Antibody Fv substitutions against a bacterial helix-turn-helix protein

The target is a bacterial helix-turn-helix domain-containing protein: MTERKIALSIEEAADYTGIGRNTLRKLVEWRKLPVLKVGRKVLIKTDILEKFMEANEGRDLRDKGNVKAVTRNVAT

The starting Fv, numbered sequentially along each chain, is: VH: QVQLVQSGAEVKKPGASVKVSCKASGYTFTSELLHWVRQAPGQGLEWMGRIHPDDGDTKYAPRLQDRVTMTRDTSTSTVYMELSSLRSEDTAVYYCARMAFFTLDYWGQGTTVTVSS VL: DVVMTQSPLSLPVTLGQPASISCKSSQSLSSPFSGFGLNWFQQRPGQSPRRLIYWASRRASGVPDRFSGSGSGTDFTLKISRVEAEDVGVYYCMQNLKGLVTFGQGTRLEIK

The two are predicted to dock like this:
């Protein structure tokens, strides 16, 4: 059972996923990857990262128009 | 199609340095991390480190951090691994591999480095 | 550092029979991702390693369904339901917790 972290910093997400830090920042800027903001920290929920990676496997993540956005939890 | 093409085999003397290149194609070079892994003859895989191609940030295996340097050239979509103060136990096949989707999904063909007197 | 210990190190198997490879980590791999941080690679003789299983249990594209991965925490297993001749090679588990990567020692699978 994993409960240690349900949200990751940009640096942590990069090392786990292999997506470059600047690429992750662009994906957030482009609203392709929803985030939590806690003060100045930008955090990405782990379930959101999993959905993003599944939706975008094989895609060029620096090609803004080709990247599928992921919505936050639930069908909204 | 993603490809990682490495430089050719090298023969070096102890105390020398070697610099192996890995040219990426088929994807945006700066979007994913690249790792280096080596394999001594008849032995298992040993992680050496990784580089963020977008800003050049590196993290190295503690055993090697005093001797390994990784760099990249974004204009040629190429990463480099340099290992200094070579010893005979550095004889190995050196691989570059892309980290994507939580794993090392594409591997270079390997570069044999032989360190002998 | 996280130490990954594989067993057995040598695995002779009869064609068509199942095979099972264990990988144990010195620390929990209960990462922020469900059971993730554990990967399996296959290295056929004379070839580069290739991705087999990621996220402990997901098969990579092109990997036959006779391969399956399971486990969580510190104990992980790779299973081959019916070994074929093309499965000869060395199998490695790998973890990448916090960007520091370690491999198991490898398990050599051979047909006896």
């Amino acid at each position: 059972m994993t409960e240690r972290k349900i949200a990751l910093s940009i640096e942590e997400a990069a090392d786990y996923t292999g997506i470059g830090r600047n690429t992750l920042r662009k994906l957030v800027e482009w609203r392709k990857l929803p985030v939590l903001k806690v003060g100045r920290k930008v955090l990405i929920k782990t379930d959101i990262l999993e959905k993003f990676m599944e939706a975008n496997e094989g895609r060029d993540l620096r090609d803004k128009g080709n990247v599928k956005a992921v919505t936050r939890n639930v069908a909204t | 199609q993603v490809q990682l093409v490495q430089s050719g085999a090298e023969v070096k003397k102890p105390g020398a340095s070697v610099k192996v290149s890995c040219k990426a194609s088929g994807y945006t070079f700066t979007s994913e991390l690249l790792h280096w892994v080596r394999q001594a003859p008849g032995q298992g895989l040993e992680w050496m480190g990784r580089i963020h191609p977008d800003d050049g940030d590196t993290k190295y295996a503690p055993r090697l951090q005093d001797r390994v340097t990784m760099t990249r050239d974004t204009s040629t979509s190429t990463v480099y691994m340099e290992l200094s103060s070579l010893r005979s136990e550095d004889t190995a096949v050196y691989y570059c591999a892309r980290m994507a989707f939580f794993t090392l999904d594409y591997w270079g063909q390997g570069t044999t480095v032989t360190v002998s007197s | 550092d996280v130490v990954m210990t594989q067993s057995p190190l040598s695995l002779p198997v009869t064609l068509g029979q199942p095979a099972s490879i264990s990988c144990k980590s010195s620390q929990s791999l209960s990462s922020p991702f469900s059971g993730f941080g554990l990967n399996w690679f296959q290295q056929r003789p004379g070839q580069s390693p290739r991705r087999l299983i990621y996220w402990a249990s997901r098969r990579a594209s092109g990997v036959p369904d006779r391969f399956s991965g399971s486990g969580s925490g510190t104990d992980f297993t790779l299973k081959i339901s019916r070994v074929e001749a093309e499965d000869v090679g060395v199998y490695y588990c790998m973890q990448n917790l916090k960007g520091l990567v370690t491999f198991g020692q490898g398990t050599r699978l051979e047909i006896k």

All structures and changes in binding here are computed predictions, with nothing measured.

The first design makes the substitution heavy p.Thr28Arg in CDR-H1, where the threonine hydrogen bonds to target Asp60 and rests against Arg62. It scores level with the template, meaning the best design so far, which stays in place. The arginine still touches target Arg62, but the bond to Asp60 disappears, as does one from heavy Thr30 to Arg62. These bonds probably contribute little.

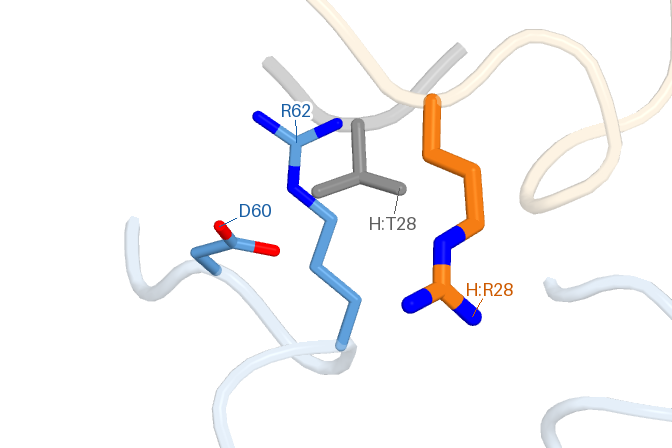
Heavy p.Thr28Arg, with the old side chain in gray, the new one in orange and target Asp60 and Arg62 in blue. Only one of the repeated predictions is pictured each time, with dashes for its possible hydrogen bonds; the description keeps to bonds found in a majority of the models.

Light p.Tyr54Asp replaces a framework tyrosine that grazes target Glu57. Predicted affinity is lower, so the tyrosine stays. The variant cannot be placed reliably on the target, but losing an aromatic ring and putting a negative charge near a glutamate could both hurt.

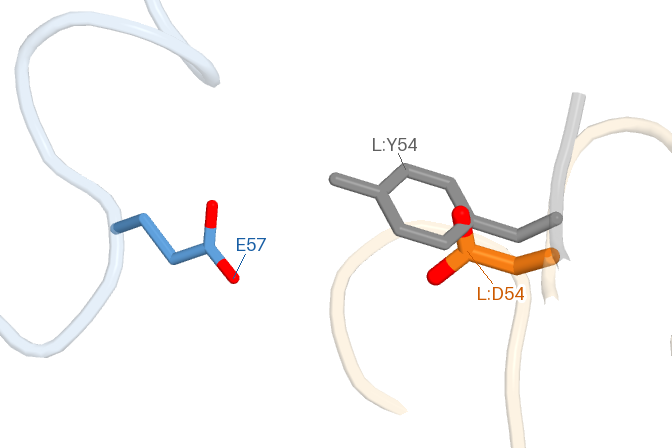
Light p.Tyr54Asp beside target Glu57.

Heavy p.Phe101Leu comes paired with light p.Arg58Gly. The CDR-H3 phenylalanine lies against target Met53, Glu54 and Glu57 and shares a backbone hydrogen bond with Thr17, while the CDR-L2 arginine forms a salt bridge with target Glu54. Computed binding goes down sharply, and the pair is dropped. No dependable pose emerges. The smaller hydrophobic side chain, the missing charge or both may be responsible.

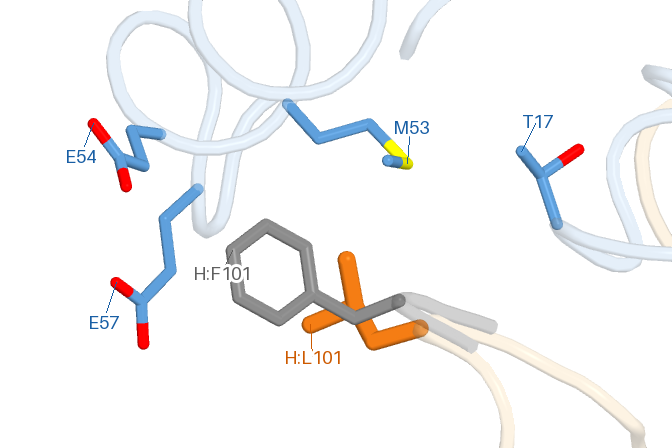
Heavy p.Phe101Leu with target Thr17, Met53, Glu54 and Glu57.

The next design combines heavy p.Asp55Gln with heavy p.Phe101Tyr. The CDR-H2 aspartate makes a salt bridge with target Arg21, and the phenylalanine covers the patch around target Met53. This combination underperforms in silico and is set aside. Its binding geometry is uncertain. Glutamine cannot supply the charge that suits an arginine, and tyrosine's hydroxyl may be awkward to bury, but the two effects cannot be separated.

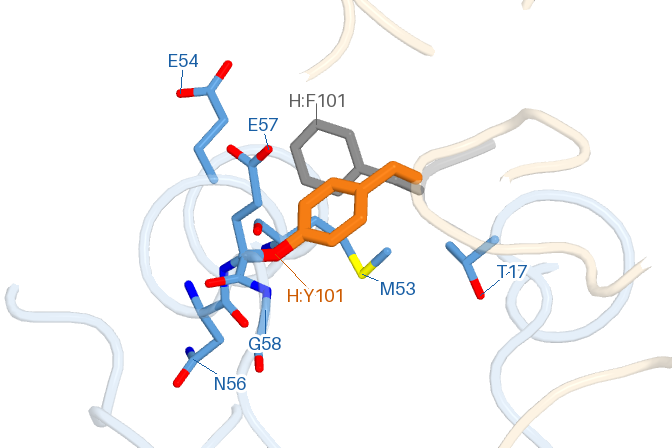
Heavy p.Phe101Tyr among target Thr17, Met53, Glu54, Asn56, Glu57 and Gly58.

Heavy p.Thr28Lys and heavy p.Thr30Gln change the threonines that hydrogen bond to target Asp60 and Arg62, respectively. Predicted affinity is essentially unchanged, and the template stands. The lysine forms a salt bridge with target Asp60 and touches Arg62, while the glutamine only brushes target Gly20, Thr23 and Arg62. The new charge pair may offset the lost bonds, or this stretch may simply be tolerant.

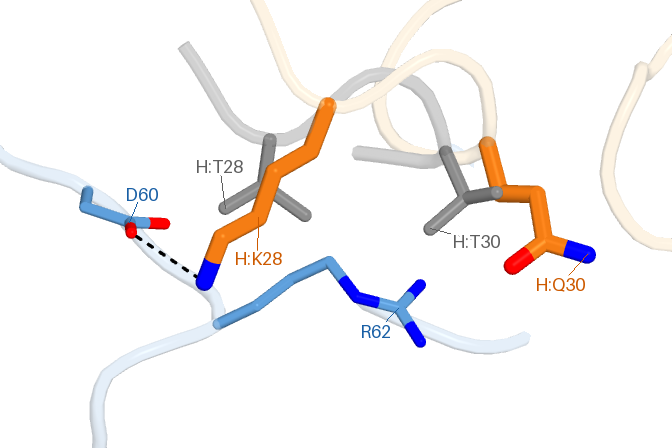
Heavy p.Thr28Lys and p.Thr30Gln near target Asp60 and Arg62.

In CDR-H3, heavy p.Phe101Leu is joined by heavy p.Phe102Leu. Both phenylalanines touch target Met53 and make backbone hydrogen bonds with Thr17, and heavy Phe102 also leans on target Tyr16 and Thr17. The design scores far below the template and is discarded. There is no trustworthy model of its contacts. Since leucine is also hydrophobic, the size or flat shape of at least one ring probably matters.

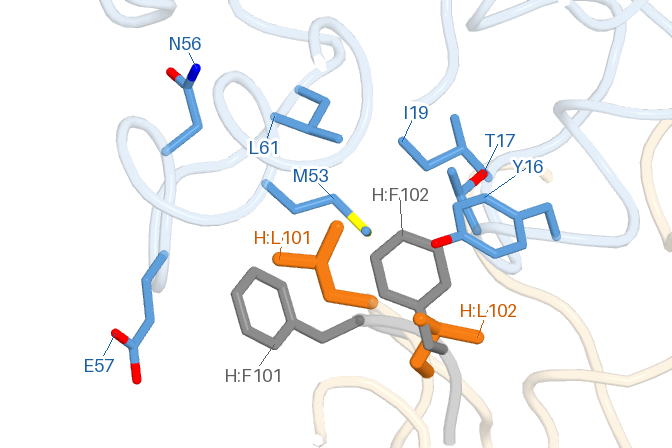
Heavy p.Phe101Leu and p.Phe102Leu with target residues including Tyr16, Thr17, Met53 and Glu57.

Another design pairs heavy p.Phe102Pro with light p.Pro32Phe. The heavy phenylalanine sits on target Tyr16, Thr17 and Met53, while the CDR-L1 proline touches target Leu8 and Tyr16 and bonds through its backbone to Thr46. The pair is strongly disfavored by the calculation and is not kept. The pose is unresolved, although proline lacks both an aromatic ring and a backbone NH, and the bulkier light-chain residue might crowd the target.

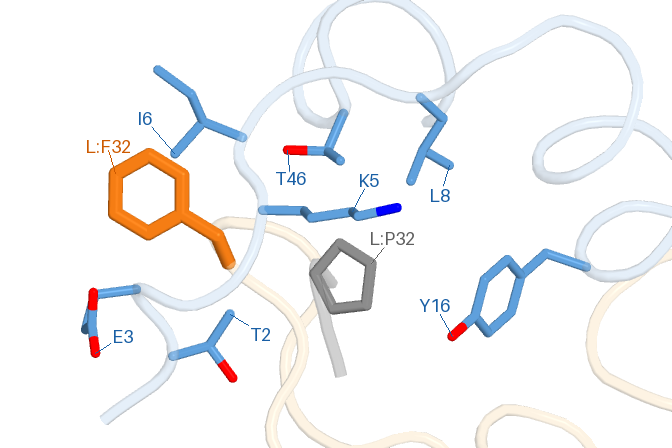
Light p.Pro32Phe, overlaid on the template's pose, with target residues including Lys5, Leu8, Tyr16 and Thr46.

Heavy p.His52Ile replaces a CDR-H2 histidine lying against target Arg21. Computed binding goes up, and this design becomes the template. The isoleucine touches target Gly20 as well as Arg21, and nearby heavy Asp54 gains contact with Gly20 and hydrogen bonds to target Thr23. A branched, nonpolar side chain seems to fit better against the glycine and the aliphatic part of the arginine.

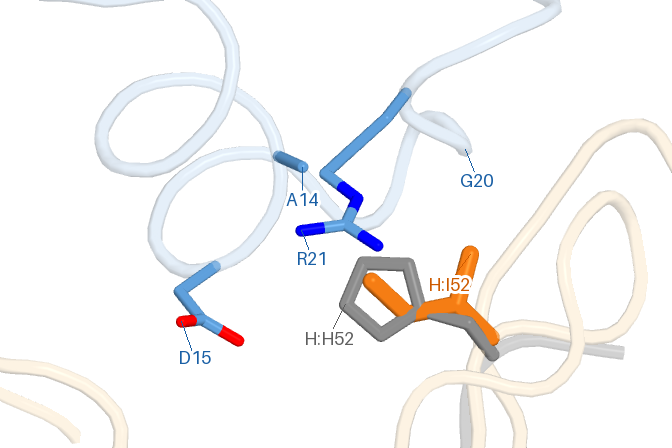
Heavy p.His52Ile with target Ala14, Asp15, Gly20 and Arg21.

On that template come heavy p.Glu32Tyr and light p.Pro32Gly. The glutamate touches target Gly18, and the proline now contacts target Lys5, Leu8, Tyr16 and Thr46. The design outperforms the template in silico, so both substitutions are carried forward. The tyrosine settles against target Ile19 and Leu61, while the glycine keeps the backbone bond to target Thr46 and adds one to the backbone of Arg4. Elsewhere, light Tyr54 gains a hydrogen bond to target Glu57 and light Phe36 reaches target Glu50, though heavy Thr28 loses its bond to Asp60. Better hydrophobic cover, a more flexible light loop or both could explain the gain.

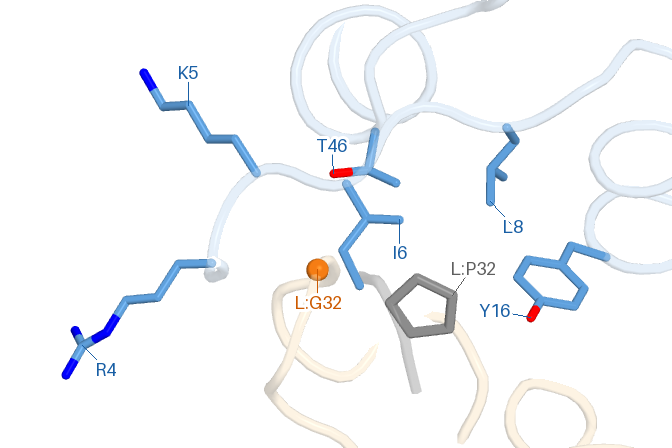
Light p.Pro32Gly with target Arg4, Lys5, Ile6, Leu8, Tyr16 and Thr46.

Heavy p.Phe102Pro is next combined with light p.Leu38Phe. The phenylalanine still contacts target Tyr16, Thr17 and Met53, whereas the CDR-L1 leucine has no consistent partner on the target. Predicted affinity is much lower, and neither substitution is retained. The modelled complex is too uncertain to read. Disruption of CDR-H3 is plausible, but the larger light-chain residue could also disturb the Fv's own packing.

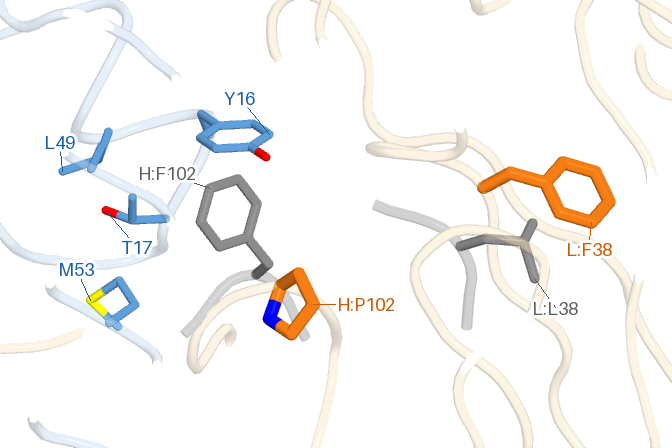
Heavy p.Phe102Pro and light p.Leu38Phe with target Tyr16, Thr17, Leu49 and Met53.

Light p.Tyr54Ala changes the framework tyrosine, which now touches target Glu57 and hydrogen bonds to it. The design scores below the template and is left behind. Alanine makes no lasting target contact, and light Leu97 loses its hold on target Tyr16. With aspartate also disfavored here, the likely common cause is loss of the tyrosine's reach and hydroxyl.

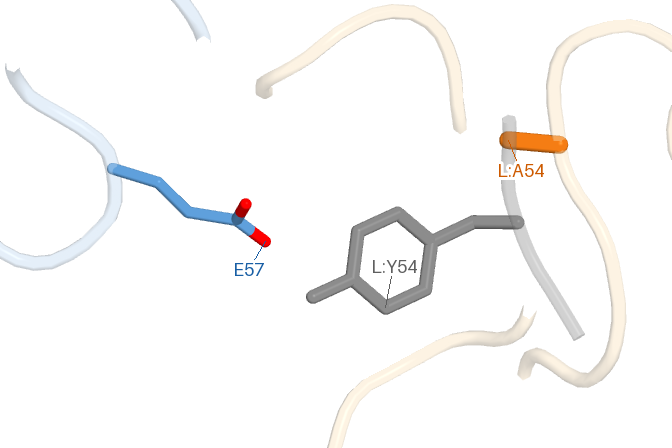
Light p.Tyr54Ala beside target Glu57.

Heavy p.Ser31Ala alters a CDR-H1 residue whose backbone hydrogen bonds to that of target Gly20. Computed binding holds steady, and the template is unchanged. Alanine keeps that bond and touches target Arg62, while heavy Thr28 and heavy Tyr32 gain hydrogen bonds to target Asp60 and the Arg59 backbone, respectively. The serine hydroxyl appears dispensable.

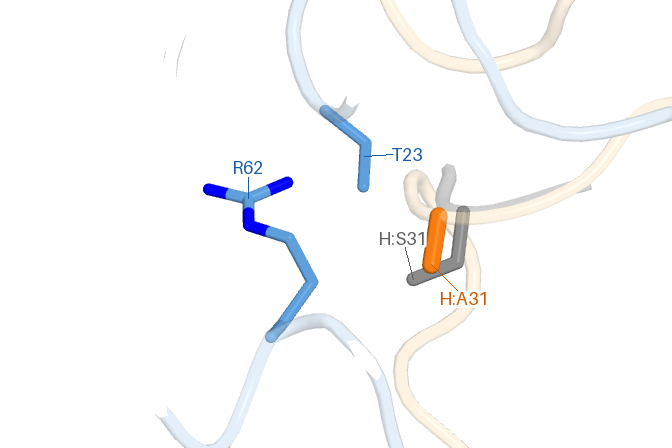
Heavy p.Ser31Ala near target Thr23 and Arg62.

Heavy p.Ser31Thr changes the same serine, with its backbone link to target Gly20. This substitution is favored by the calculation and joins the template. The backbone bond persists, and the only added contact is on the other chain, between light Ser31 and target Arg4. The contacts do not readily explain the gain, though threonine's branching might steady the loop.

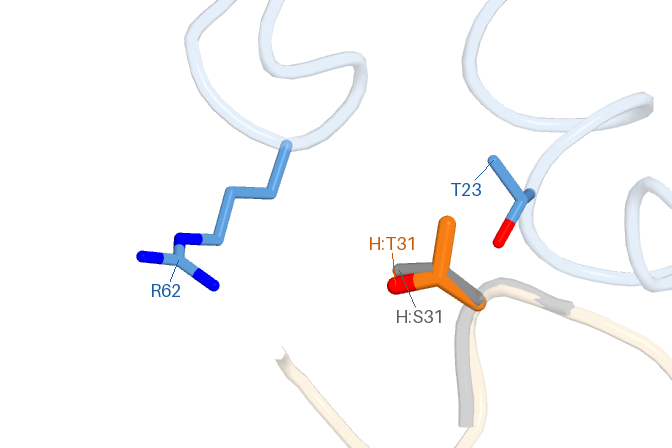
Heavy p.Ser31Thr near target Thr23 and Arg62.

Heavy p.Tyr32Ser arrives with light p.Phe36Tyr. The heavy tyrosine covers target Ile19 and Leu61, and the CDR-L1 phenylalanine lies along target Glu50, Met53 and Glu54. Computed binding goes down steeply, so the template stays. The serine only skims target Gly18 and Gly20, and heavy Phe101 also loses contact with Leu61. The new light tyrosine hydrogen bonds to target Glu54 but leaves Met53. Both substitutions give up hydrophobic contact, so either could account for the drop.

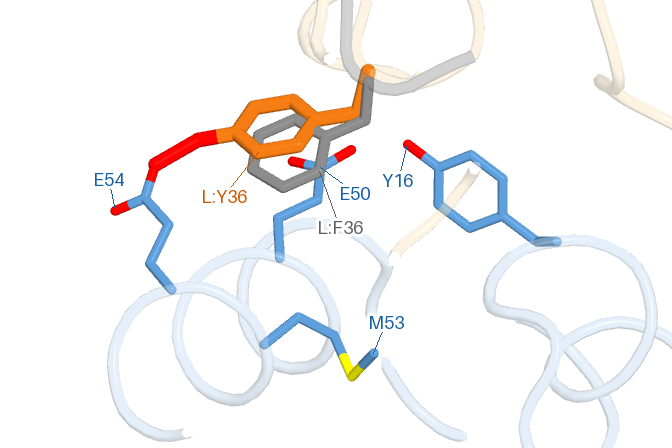
Light p.Phe36Tyr with target Tyr16, Glu50, Met53 and Glu54.

Heavy p.Phe102Pro is then made alone, replacing the residue that meets target Tyr16, Thr17 and Met53 and bonds to the Thr17 backbone. It underperforms by a wide margin in silico and is not adopted. Proline holds no stable contact with the target, and heavy Phe101 shifts toward target Tyr16 and Thr17, away from Asn56, Glu57 and Leu61. This substitution is enough for a large predicted loss, probably because it removes the ring and the backbone bond together.

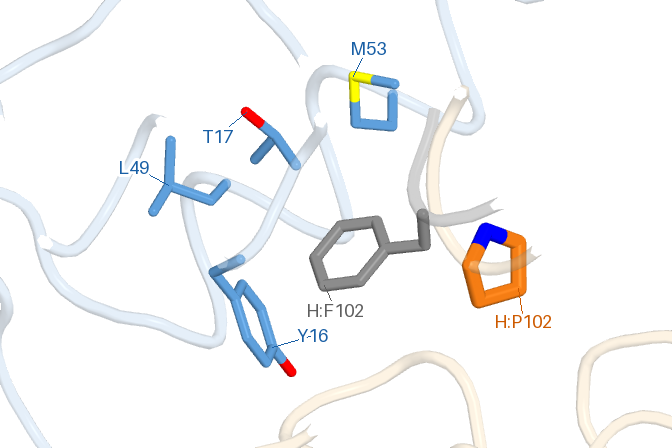
Heavy p.Phe102Pro with target Tyr16, Thr17, Leu49 and Met53.

Light p.Lys98Tyr replaces a CDR-L3 lysine that touches target Thr2. The calculation has no real preference, so the lysine remains. The tyrosine contacts target Arg4, Lys5, Leu8 and Tyr16 and bonds to the Lys5 backbone. However, light Gly32 loses its bond to target Thr46, and light Phe33 comes away from Leu8 and Thr46. The two light loops may be competing for the same surface.

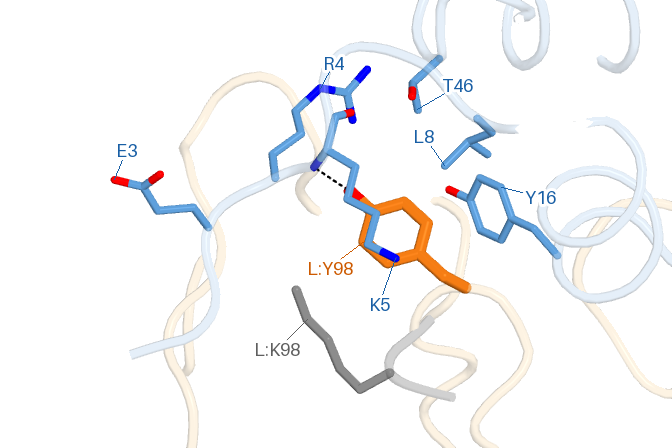
Light p.Lys98Tyr, with the template overlaid on the new pose, near target residues including Arg4, Lys5, Leu8 and Tyr16.

The best design overall carries heavy p.Ser31Thr, heavy p.Glu32Tyr, heavy p.His52Ile and light p.Pro32Gly. Its predicted affinity is far higher than that of the starting Fv, and its interface is modelled with confidence.

Its sequence is: VH: QVQLVQSGAEVKKPGASVKVSCKASGYTFTTYLLHWVRQAPGQGLEWMGRIIPDDGDTKYAPRLQDRVTMTRDTSTSTVYMELSSLRSEDTAVYYCARMAFFTLDYWGQGTTVTVSS VL: DVVMTQSPLSLPVTLGQPASISCKSSQSLSSGFSGFGLNWFQQRPGQSPRRLIYWASRRASGVPDRFSGSGSGTDFTLKISRVEAEDVGVYYCMQNLKGLVTFGQGTRLEIK

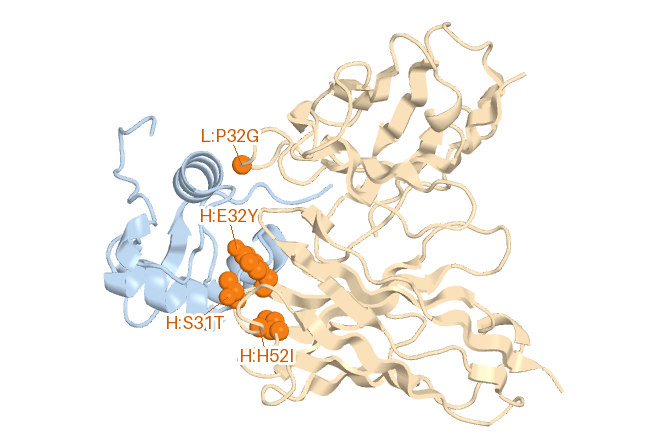
The whole final complex, with the target in pale blue, the Fv in pale orange and the side chains that differ from the start as orange spheres.

For this target, the predictions favor phenylalanines at heavy 101 and 102, bonded through their backbones to target Thr17 and together covering Tyr16 and Met53. They also favor a branched nonpolar residue at heavy 52 beside target Arg21, threonine at heavy 31, and tyrosine at light 54 reaching target Glu57. Tyrosine at heavy 32, over target Ile19 and Leu61, is favored together with glycine at light 32. The best model also keeps light Phe33 and Phe36 against the target's helices, along with salt bridges from heavy Arg50 and Lys59 to target Asp15 and from heavy Asp55 and Asp57 to target Arg21, although none of these is tested alone.

The calculation argues against proline at heavy 102, leucines replacing both CDR-H3 rings, alanine or aspartate at light 54, and jointly trading hydrophobic contact for polar groups at heavy 32 and light 36. Heavy 28, heavy 30 and light 98 tolerate the substitutions tried, but new contacts there bring no predicted gain.